Biochemist: Which surface does the minibinder cover on this Hpt domain-containing protein from an unclassified Mesorhizobium?

The target sequence: MTDEDFSQVSMLSLFQAELETQSRALTSGLLALERDPIAADALEACMRAAHSLKGAARIIDLMPAVKVANAMEDCLVAAQRGHLRVRREHIDALLQGSDLLKLIASGSSSESANSEVETFLAKFEGLSLPRQSPVPKILQLISQLQIMPRSNWRRPLQRTSSLGRCRKPTAASALIEWFG

The starting binder: SEAERRIRRLYRAKQRTKERVTENAREVLADPPYDPHAEFAQRALRSADEEFRERAREIREAA

Predicted complex (target, then binder):
């Protein structure tokens, strides 16, 4: 064991504790979404759980967990903005992400964990991709369904591209200066 | 002494870990407004200090 490995075991233990708390919040919110796929409070609770896990993983440099939690958060944000409707397969994939986070946190085989992460991300990206149609057609369909997307639709689509080729983490994470 | 050199190396490793945690926390906290990641970062900083103290004590007792 080298000095470069300082605190790795204790950092994983901290993440495990955070994961226990946040996975309970996530599971509770996903059960509510199963009953009502557009429940705004449940979507926000799930999104906040994924966001918290992403941040905690980032703080301790647990990059496989960052990737998994980021994909989960992106899916939930897209649902909050009306870019996708949460279905059973999304709920199942989010639960699988939670289980994968538990595997990563256990510290077993980081190279095997990377392979499982890539498999998960590929499957999850397919579930989160919109139909291949131009933005005007998507807007047209939403208007016909009497969903009122105008305030939410214009800004998020143009800015985030989160539904495309999985945007990298925002440039804000690299540019922001914080004293503190 | 060798024990003193090991403890200084351990201290520097702990300081580098805390610097990395702090920088990562600054990055995460700049993406508002959701959860207070500051508390998780403080737990990580305290955990690093606790591990250093425990391992330094073990080094001194073995010397």
């Amino acid at each position: 064991m080298t000095d470069e490995d300082f605190s790795q075991v204790s950092m994983l233990s901290l993440f495990q504790a955070e994961l226990e708390t946040q996975s309970r919040a996530l599971t509770s919110g996903l059960l509510a979404l199963e009953r009502d796929p557009i429940a705004a409070d449940a979507l926000e609770a799930c999104m906040r759980a994924a966001h918290s896990l992403k941040g905690a993983a980032r703080i301790i440099d647990l990059m496989p967990a960052v990737k998994v939690a980021n994909a989960m958060e992106d899916c939930l944000v897209a649902a909050q903005r009306g870019h996708l409707r949460v279905r059973r397969e999304h709920i199942d994939a989010l639960l699988q992400g939670s289980d994968l986070l538990k595997l990563i946190a256990s510290g077993s085989s980081s190279e095997s964990a990377n392979s499982e992460v890539e498999t998960f991300l590929a499957k999850f990206e397919g579930l989160s991709l919109p139909r291949q149609s131009p933005v005007p057609k998507i807007l047209q369909l939403i208007s016909q369904l009497q969903i009122m997307p105008r305030s939410n639709w214009r800004r998020p689509l143009q800015r985030t591209s989160s539904l495309g080729r999985c945007r990298k983490p925002t440039a804000a994470s690299a540019l922001i200066e914080w004293f503190g | 002494s060798e024990a003193e050199r090991r403890i200084r190396r351990l201290y520097r490793a702990k300081q580098r870990t805390k610097e990395r945690v702090t920088e990562n926390a600054r990055e995460v906290l700049a993406d508002p407004p959701y959860d207070p990641h500051a508390e998780f970062a403080q737990r990580a900083l305290r955990s690093a200090d606790e591990e250093f103290r425990e391992r330094a004590r073990e080094i001194r007792e073995a010397a």

Structural biologist: Its two helices lie across a mostly helical surface, where the target's hydrophobic Phe6, Met11, Leu14 and Ile59 sit among charged residues such as Asp3, Arg58 and Asp61. Every structure and outcome here is predicted, not measured.

Biochemist: What does R20E/R26A/Y34F do to the binder?

Structural biologist: It is predicted to be severely damaging. Binder Arg20 had a salt bridge to target Asp61, which glutamate cannot make. Phe34 leaves target His51 for Trp178, and Ala26 meets target Ala171 and Leu175. The charge reversal is a plausible cause, though it isn't isolated.

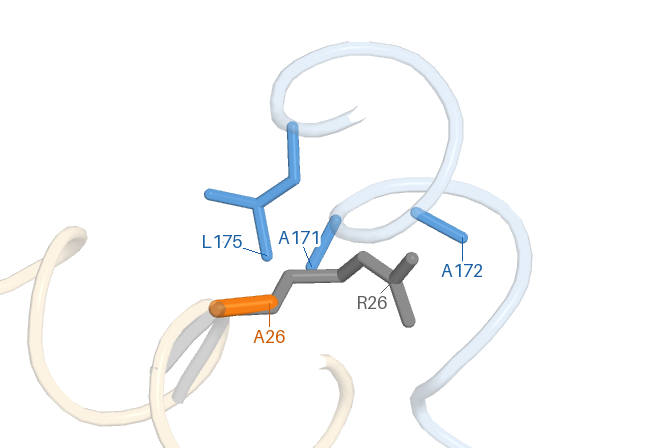
R26A is shown near target Ala171, Ala172 and Leu175, with the old side chain gray, the new one orange and target residues blue. The close-ups each come from a single predicted structure, whose polar contacts are dashed; the text goes by what most predictions agree on, which may be fewer bonds.

Biochemist: And A25R/R26Q/Y34L?

Structural biologist: This variant greatly underperforms the start in silico. Binder Ala25 grazed target Ile59, and Tyr34 rested against target His51. The altered binder cannot be placed reliably, so there are no new contacts to interpret.

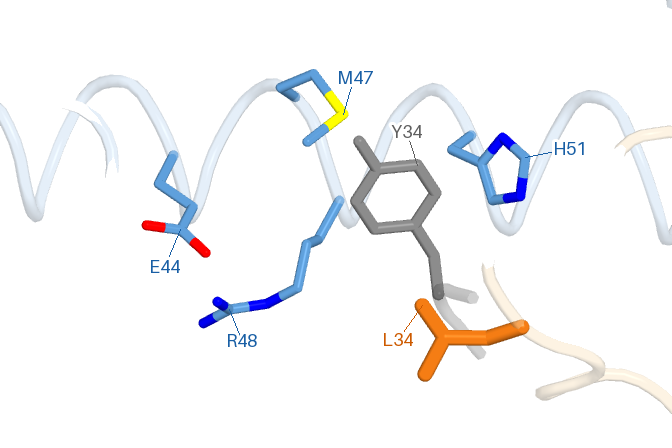
Y34L is shown with target Met47, Arg48 and His51.

Biochemist: What about P36D/H37N/A48I, in the second helix?

Structural biologist: It is predicted to stabilize the complex and becomes the running best. Asp36 gains a salt bridge to target Arg48, while Asn37 trades packing against target His51 for a hydrogen bond to the Ser52 backbone. Ile48 nestles against target Phe6 and Met11, which alanine hardly reached. The binder also shifts, and any of these changes could contribute.

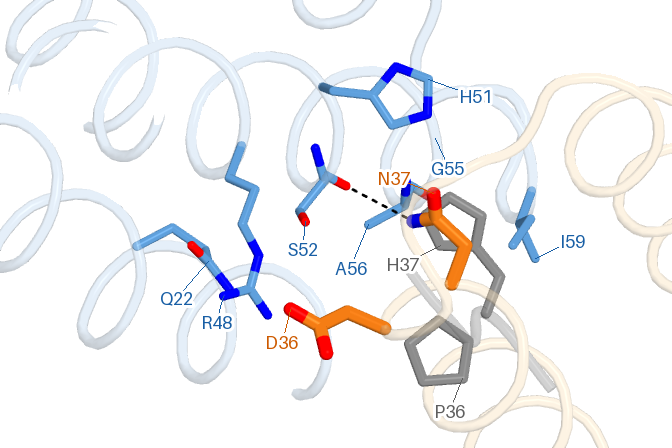
H37N and P36D appear with target Arg48, His51, Ser52 and Gly55.

Biochemist: From there, how does E27D/D31F/I48T fare?

Structural biologist: It is less likely to bind, by the model. Shortening binder Glu27 breaks its salt bridge to target Arg58, and the smaller, polar Thr48 keeps target Phe6 but loses Met11. Phe31 finds no stable partner, and binder Asp36 loses its salt bridge. Both charge pairing and hydrophobic cover may suffer.

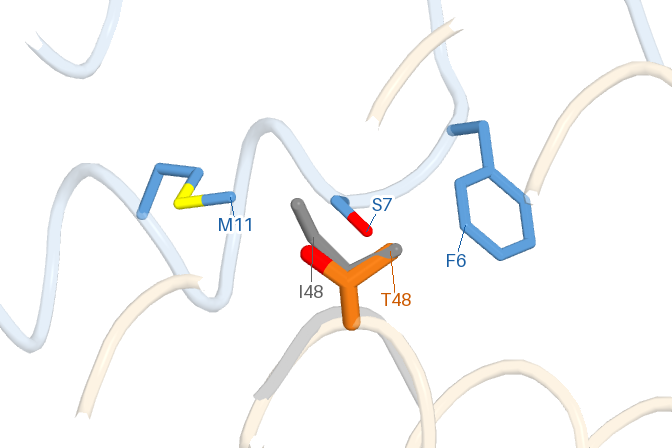
I48T is drawn with target Phe6, Ser7 and Met11.

Biochemist: What happens with N24Q/D31N?

Structural biologist: The pair is predicted to destabilize the complex. Asn24, in the binder's first helix, hydrogen-bonded to target Arg58, Asp61 and the backbone of Arg58 and Ile59. The longer glutamine only packs there, perhaps because its amide overshoots, and binder Arg20 loses its salt bridge. Position 31 makes little contact either way.

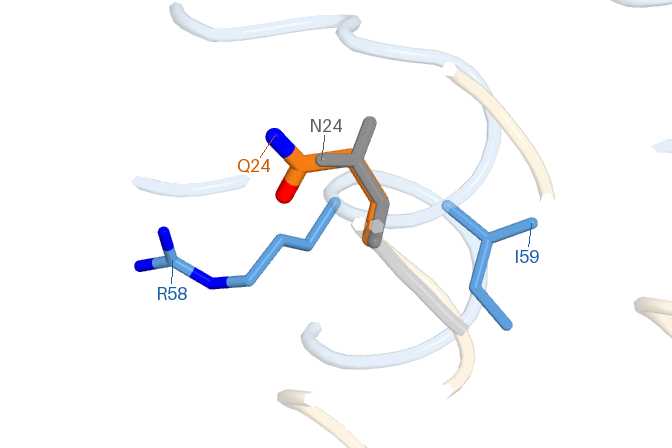
N24Q is shown beside target Arg58 and Ile59.

Biochemist: And K14E/Y34W/I48A?

Structural biologist: It is predicted to be tolerated, with no gain, so the running best stays. Glu14 touches target Phe6 as lysine did, Trp34 lets go of target Arg48 and His51, and Ala48 gives up most of isoleucine's packing. New contacts, including binder Ala44 against target Met11, may compensate.

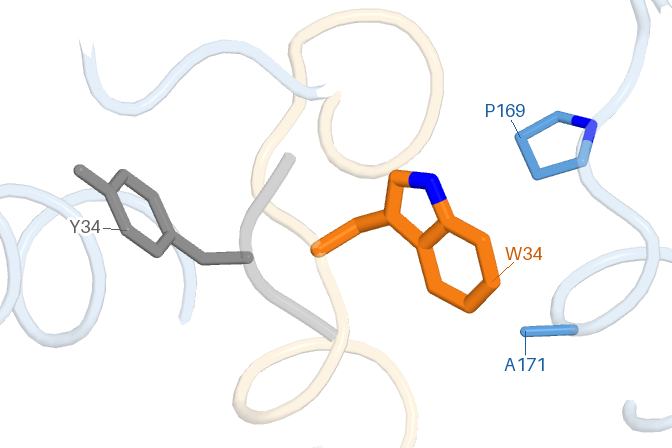
Y34W is shown with target Pro169 and Ala171.

Biochemist: How about V28A/D31Y/E51R?

Structural biologist: That underperforms in silico. Ala28 loses valine's contact with target Arg58, and Tyr31 only brushes the target. Arg51 pairs with target Asp5 but forfeits glutamate's hydrogen bonds to Ser7 and Ser10. The new salt bridge apparently doesn't repay the losses.

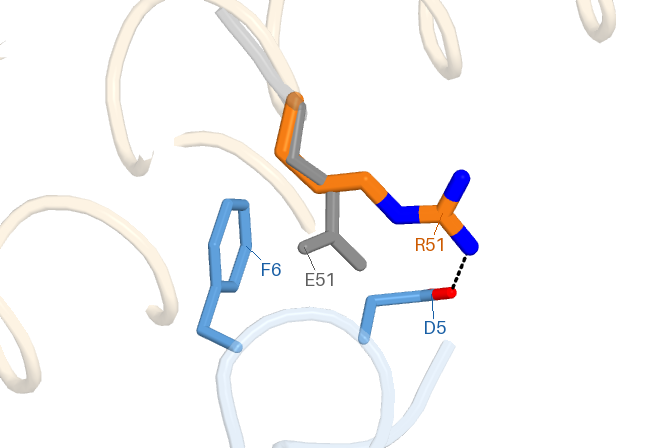
E51R appears with target Asp5 and Phe6.

Biochemist: What does A30Q/F52W/R55I change?

Structural biologist: It is about as likely to bind, by the model, and isn't kept. Trp52 leans more fully on target Phe6, Ile55 touches that ring as arginine did, and position 30 stays off the interface. Binder Leu10 slips off the same ring, possibly cancelling any gain.

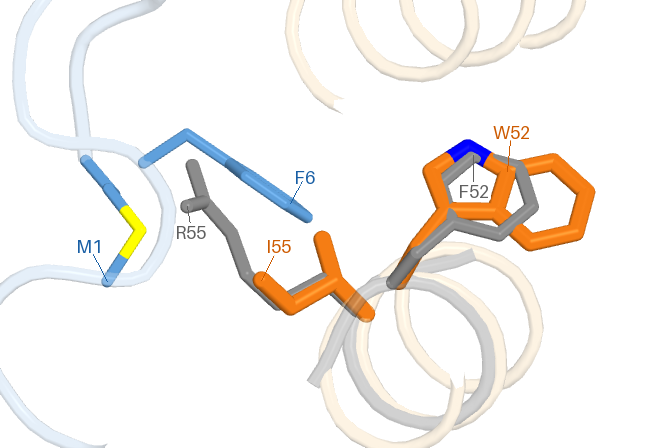
R55I and F52W are drawn with target Met1 and Phe6.

Biochemist: And R20Q/N24H/V28M?

Structural biologist: These substitutions are predicted to be damaging. Neutral Gln20 loses the salt bridge to target Asp61. His24 still hydrogen-bonds to target Arg58, but no longer to Ile59 or Asp61, and Met28 exchanges target Ile59 for Lys54. A thinner polar network is a likely explanation.

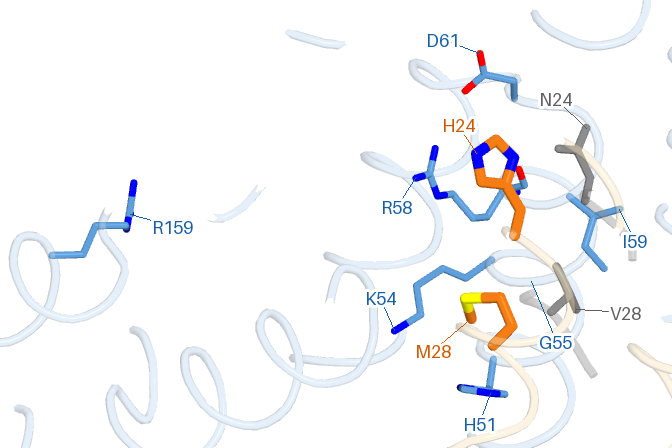
N24H and V28M are shown with target Lys54, Arg58, Ile59 and Asp61.

Biochemist: What comes of N24L/Y34L/I48V?

Structural biologist: It performs on a par with the running best in silico and isn't adopted. Leu24 replaces hydrogen bonds with packing against target Arg58, Ile59 and Asp61. Leu34 retains only target His51, and Val48 only target Phe6. A new salt bridge from binder Arg43 to target Glu18 may offset this. Evidently the hydrogen bonds at position 24 aren't indispensable.

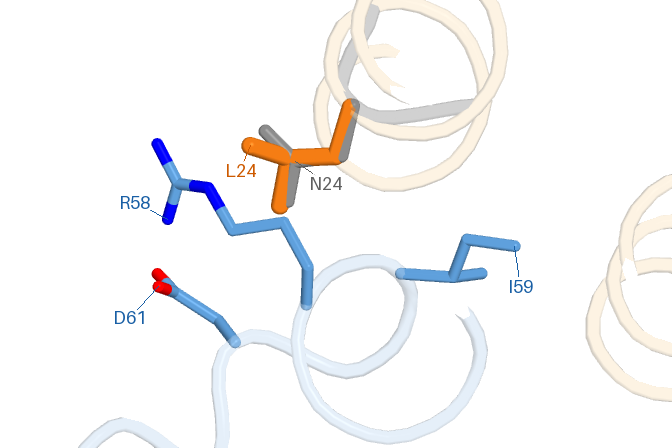
N24L appears beside target Arg58, Ile59 and Asp61.

Biochemist: How does Y11R/D31E/E51D do?

Structural biologist: It is predicted to be advantageous and becomes the running best. The shorter Asp51 keeps hydrogen bonds to target Ser7 and Ser10 while leaving Phe6. Neither Arg11 nor Glu31 holds a lasting contact, and some contacts elsewhere disappear, so the interface doesn't readily explain the gain.

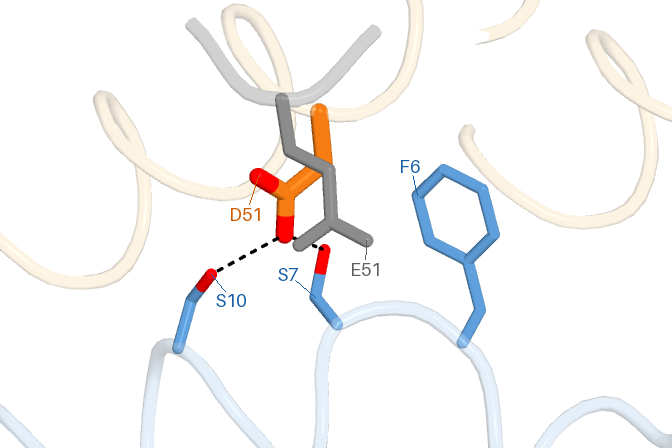
E51D is shown with target Phe6, Ser7 and Ser10.

Biochemist: And F40W/R43M/S47T?

Structural biologist: The set is predicted to be neutral, leaving the running best unchanged. Trp40 occupies the same site as phenylalanine, formed by target Leu14, Phe15, Glu18, Ala56, Ile59 and Ile60. Met43 preserves the contact with target Leu14, and Thr47 settles against target Ser10. The site seems to accept either aromatic ring.

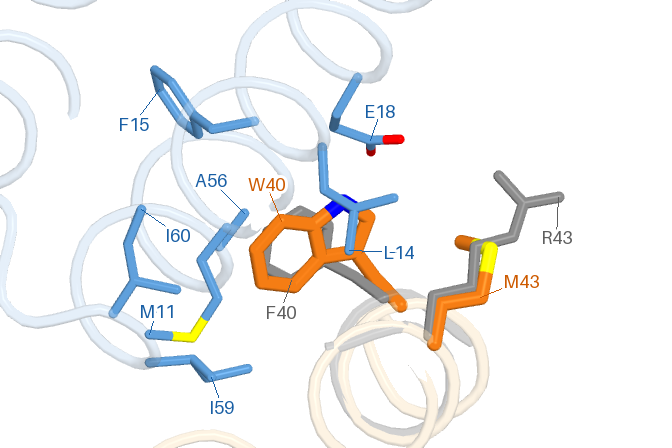
F40W and R43M are drawn with target Leu14, Phe15, Glu18, Ile59 and Ile60.

Biochemist: What about R20E/A44F?

Structural biologist: It is far less likely to bind, by the model. Phe44 reaches target Met11, Leu14 and Ile60, where alanine made little contact. However, Glu20 loses target Asp61, and binder Arg16 loses its salt bridge to target Asp3. Both variants containing R20E fare very poorly, which implicates the charge reversal, though crowding by Phe44 could contribute.

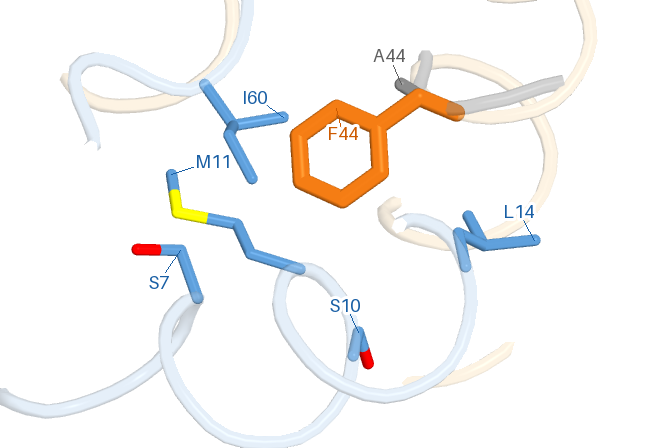
A44F is shown with target Met11, Leu14 and Ile60.

Biochemist: What is the effect of N24L/D51I/F52I?

Structural biologist: It is predicted to destabilize the complex greatly. Ile51 touches target Phe6 and Ser10, but its side chain cannot hydrogen-bond to the serines. Ile52 loses even a glancing contact with target Phe6. Leu24 packs as it did in a tolerated variant, so suspicion falls mainly on positions 51 and 52.

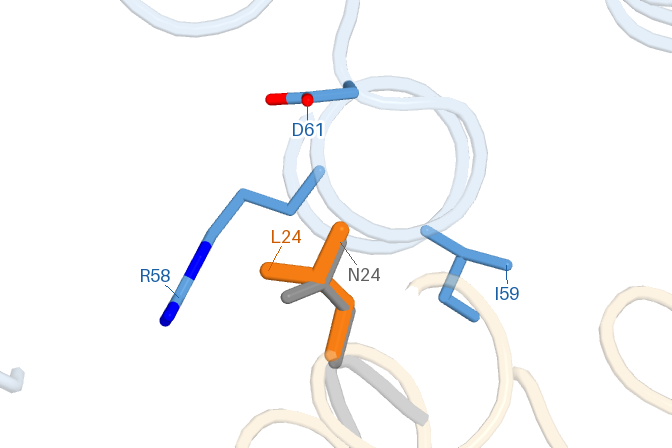
N24L is drawn with target Arg58, Ile59 and Asp61.

Biochemist: And K14Y/P32A?

Structural biologist: This variant outperforms the running best in silico and replaces it. Tyr14 lies against target Phe6, as lysine did, and an aromatic partner may suit that ring better. Ala32 still only skims target His51, but removing proline could relax the binder's loop. The pose moves, and neither substitution can be credited alone.

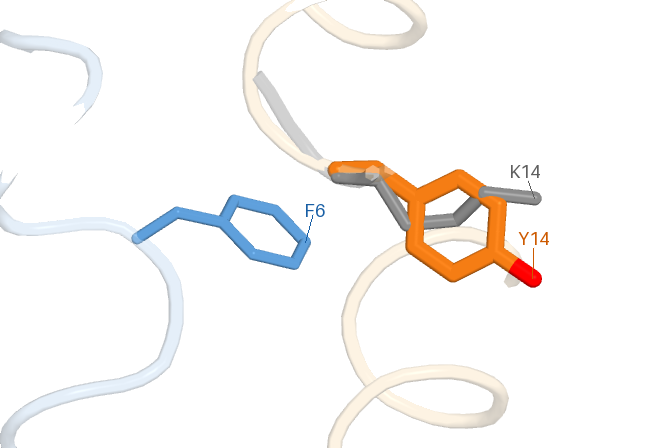
K14Y is shown beside target Phe6.

Biochemist: Which design is best overall?

Structural biologist: The one carrying P36D/H37N/A48I, Y11R/D31E/E51D and K14Y/P32A. By the model, it is far more likely to bind than the start, and its interface is confidently predicted.

Its sequence: SEAERRIRRLRRAYQRTKERVTENAREVLAEAPYDDNAEFAQRALRSIDEDFRERAREIREAA

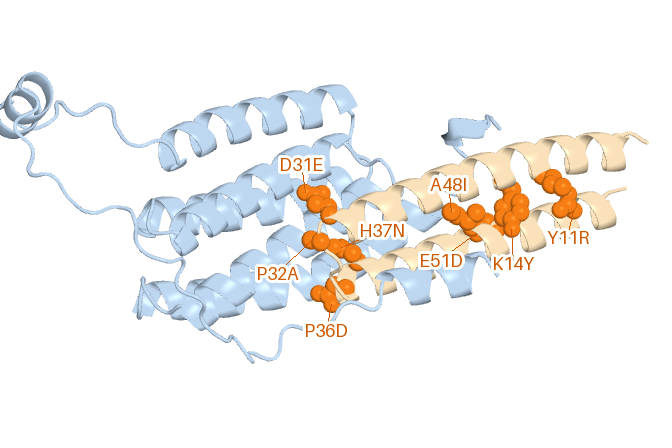
The whole final complex has the target in pale blue and the binder in pale orange, with side chains that differ from the start as orange spheres.

Biochemist: So what does this target want from a binder?

Structural biologist: The predictions favor an aromatic residue at binder position 40, between target Leu14 and Ile59, with Val28 and Ala41 also covering that isoleucine. Around target Phe6 they favor binder Leu10, Tyr14 and Ile48, although smaller residues at 48 can be tolerated.

For polar contacts, they favor binder Arg20 facing target Asp61, Arg16 facing target Asp3, and an acid at 51 for target Ser7 and Ser10. Binder Asp36 and Asn37 suit target Ser52, while Asn24 suits the target's Arg58 and Ile59 backbone, with leucine acceptable in one combination.

They disfavor variants that remove the positive charge at 20, replace the acid at 51, or put bulk at 25 or 44. Those substitutions always come with others, so each warning is an inference.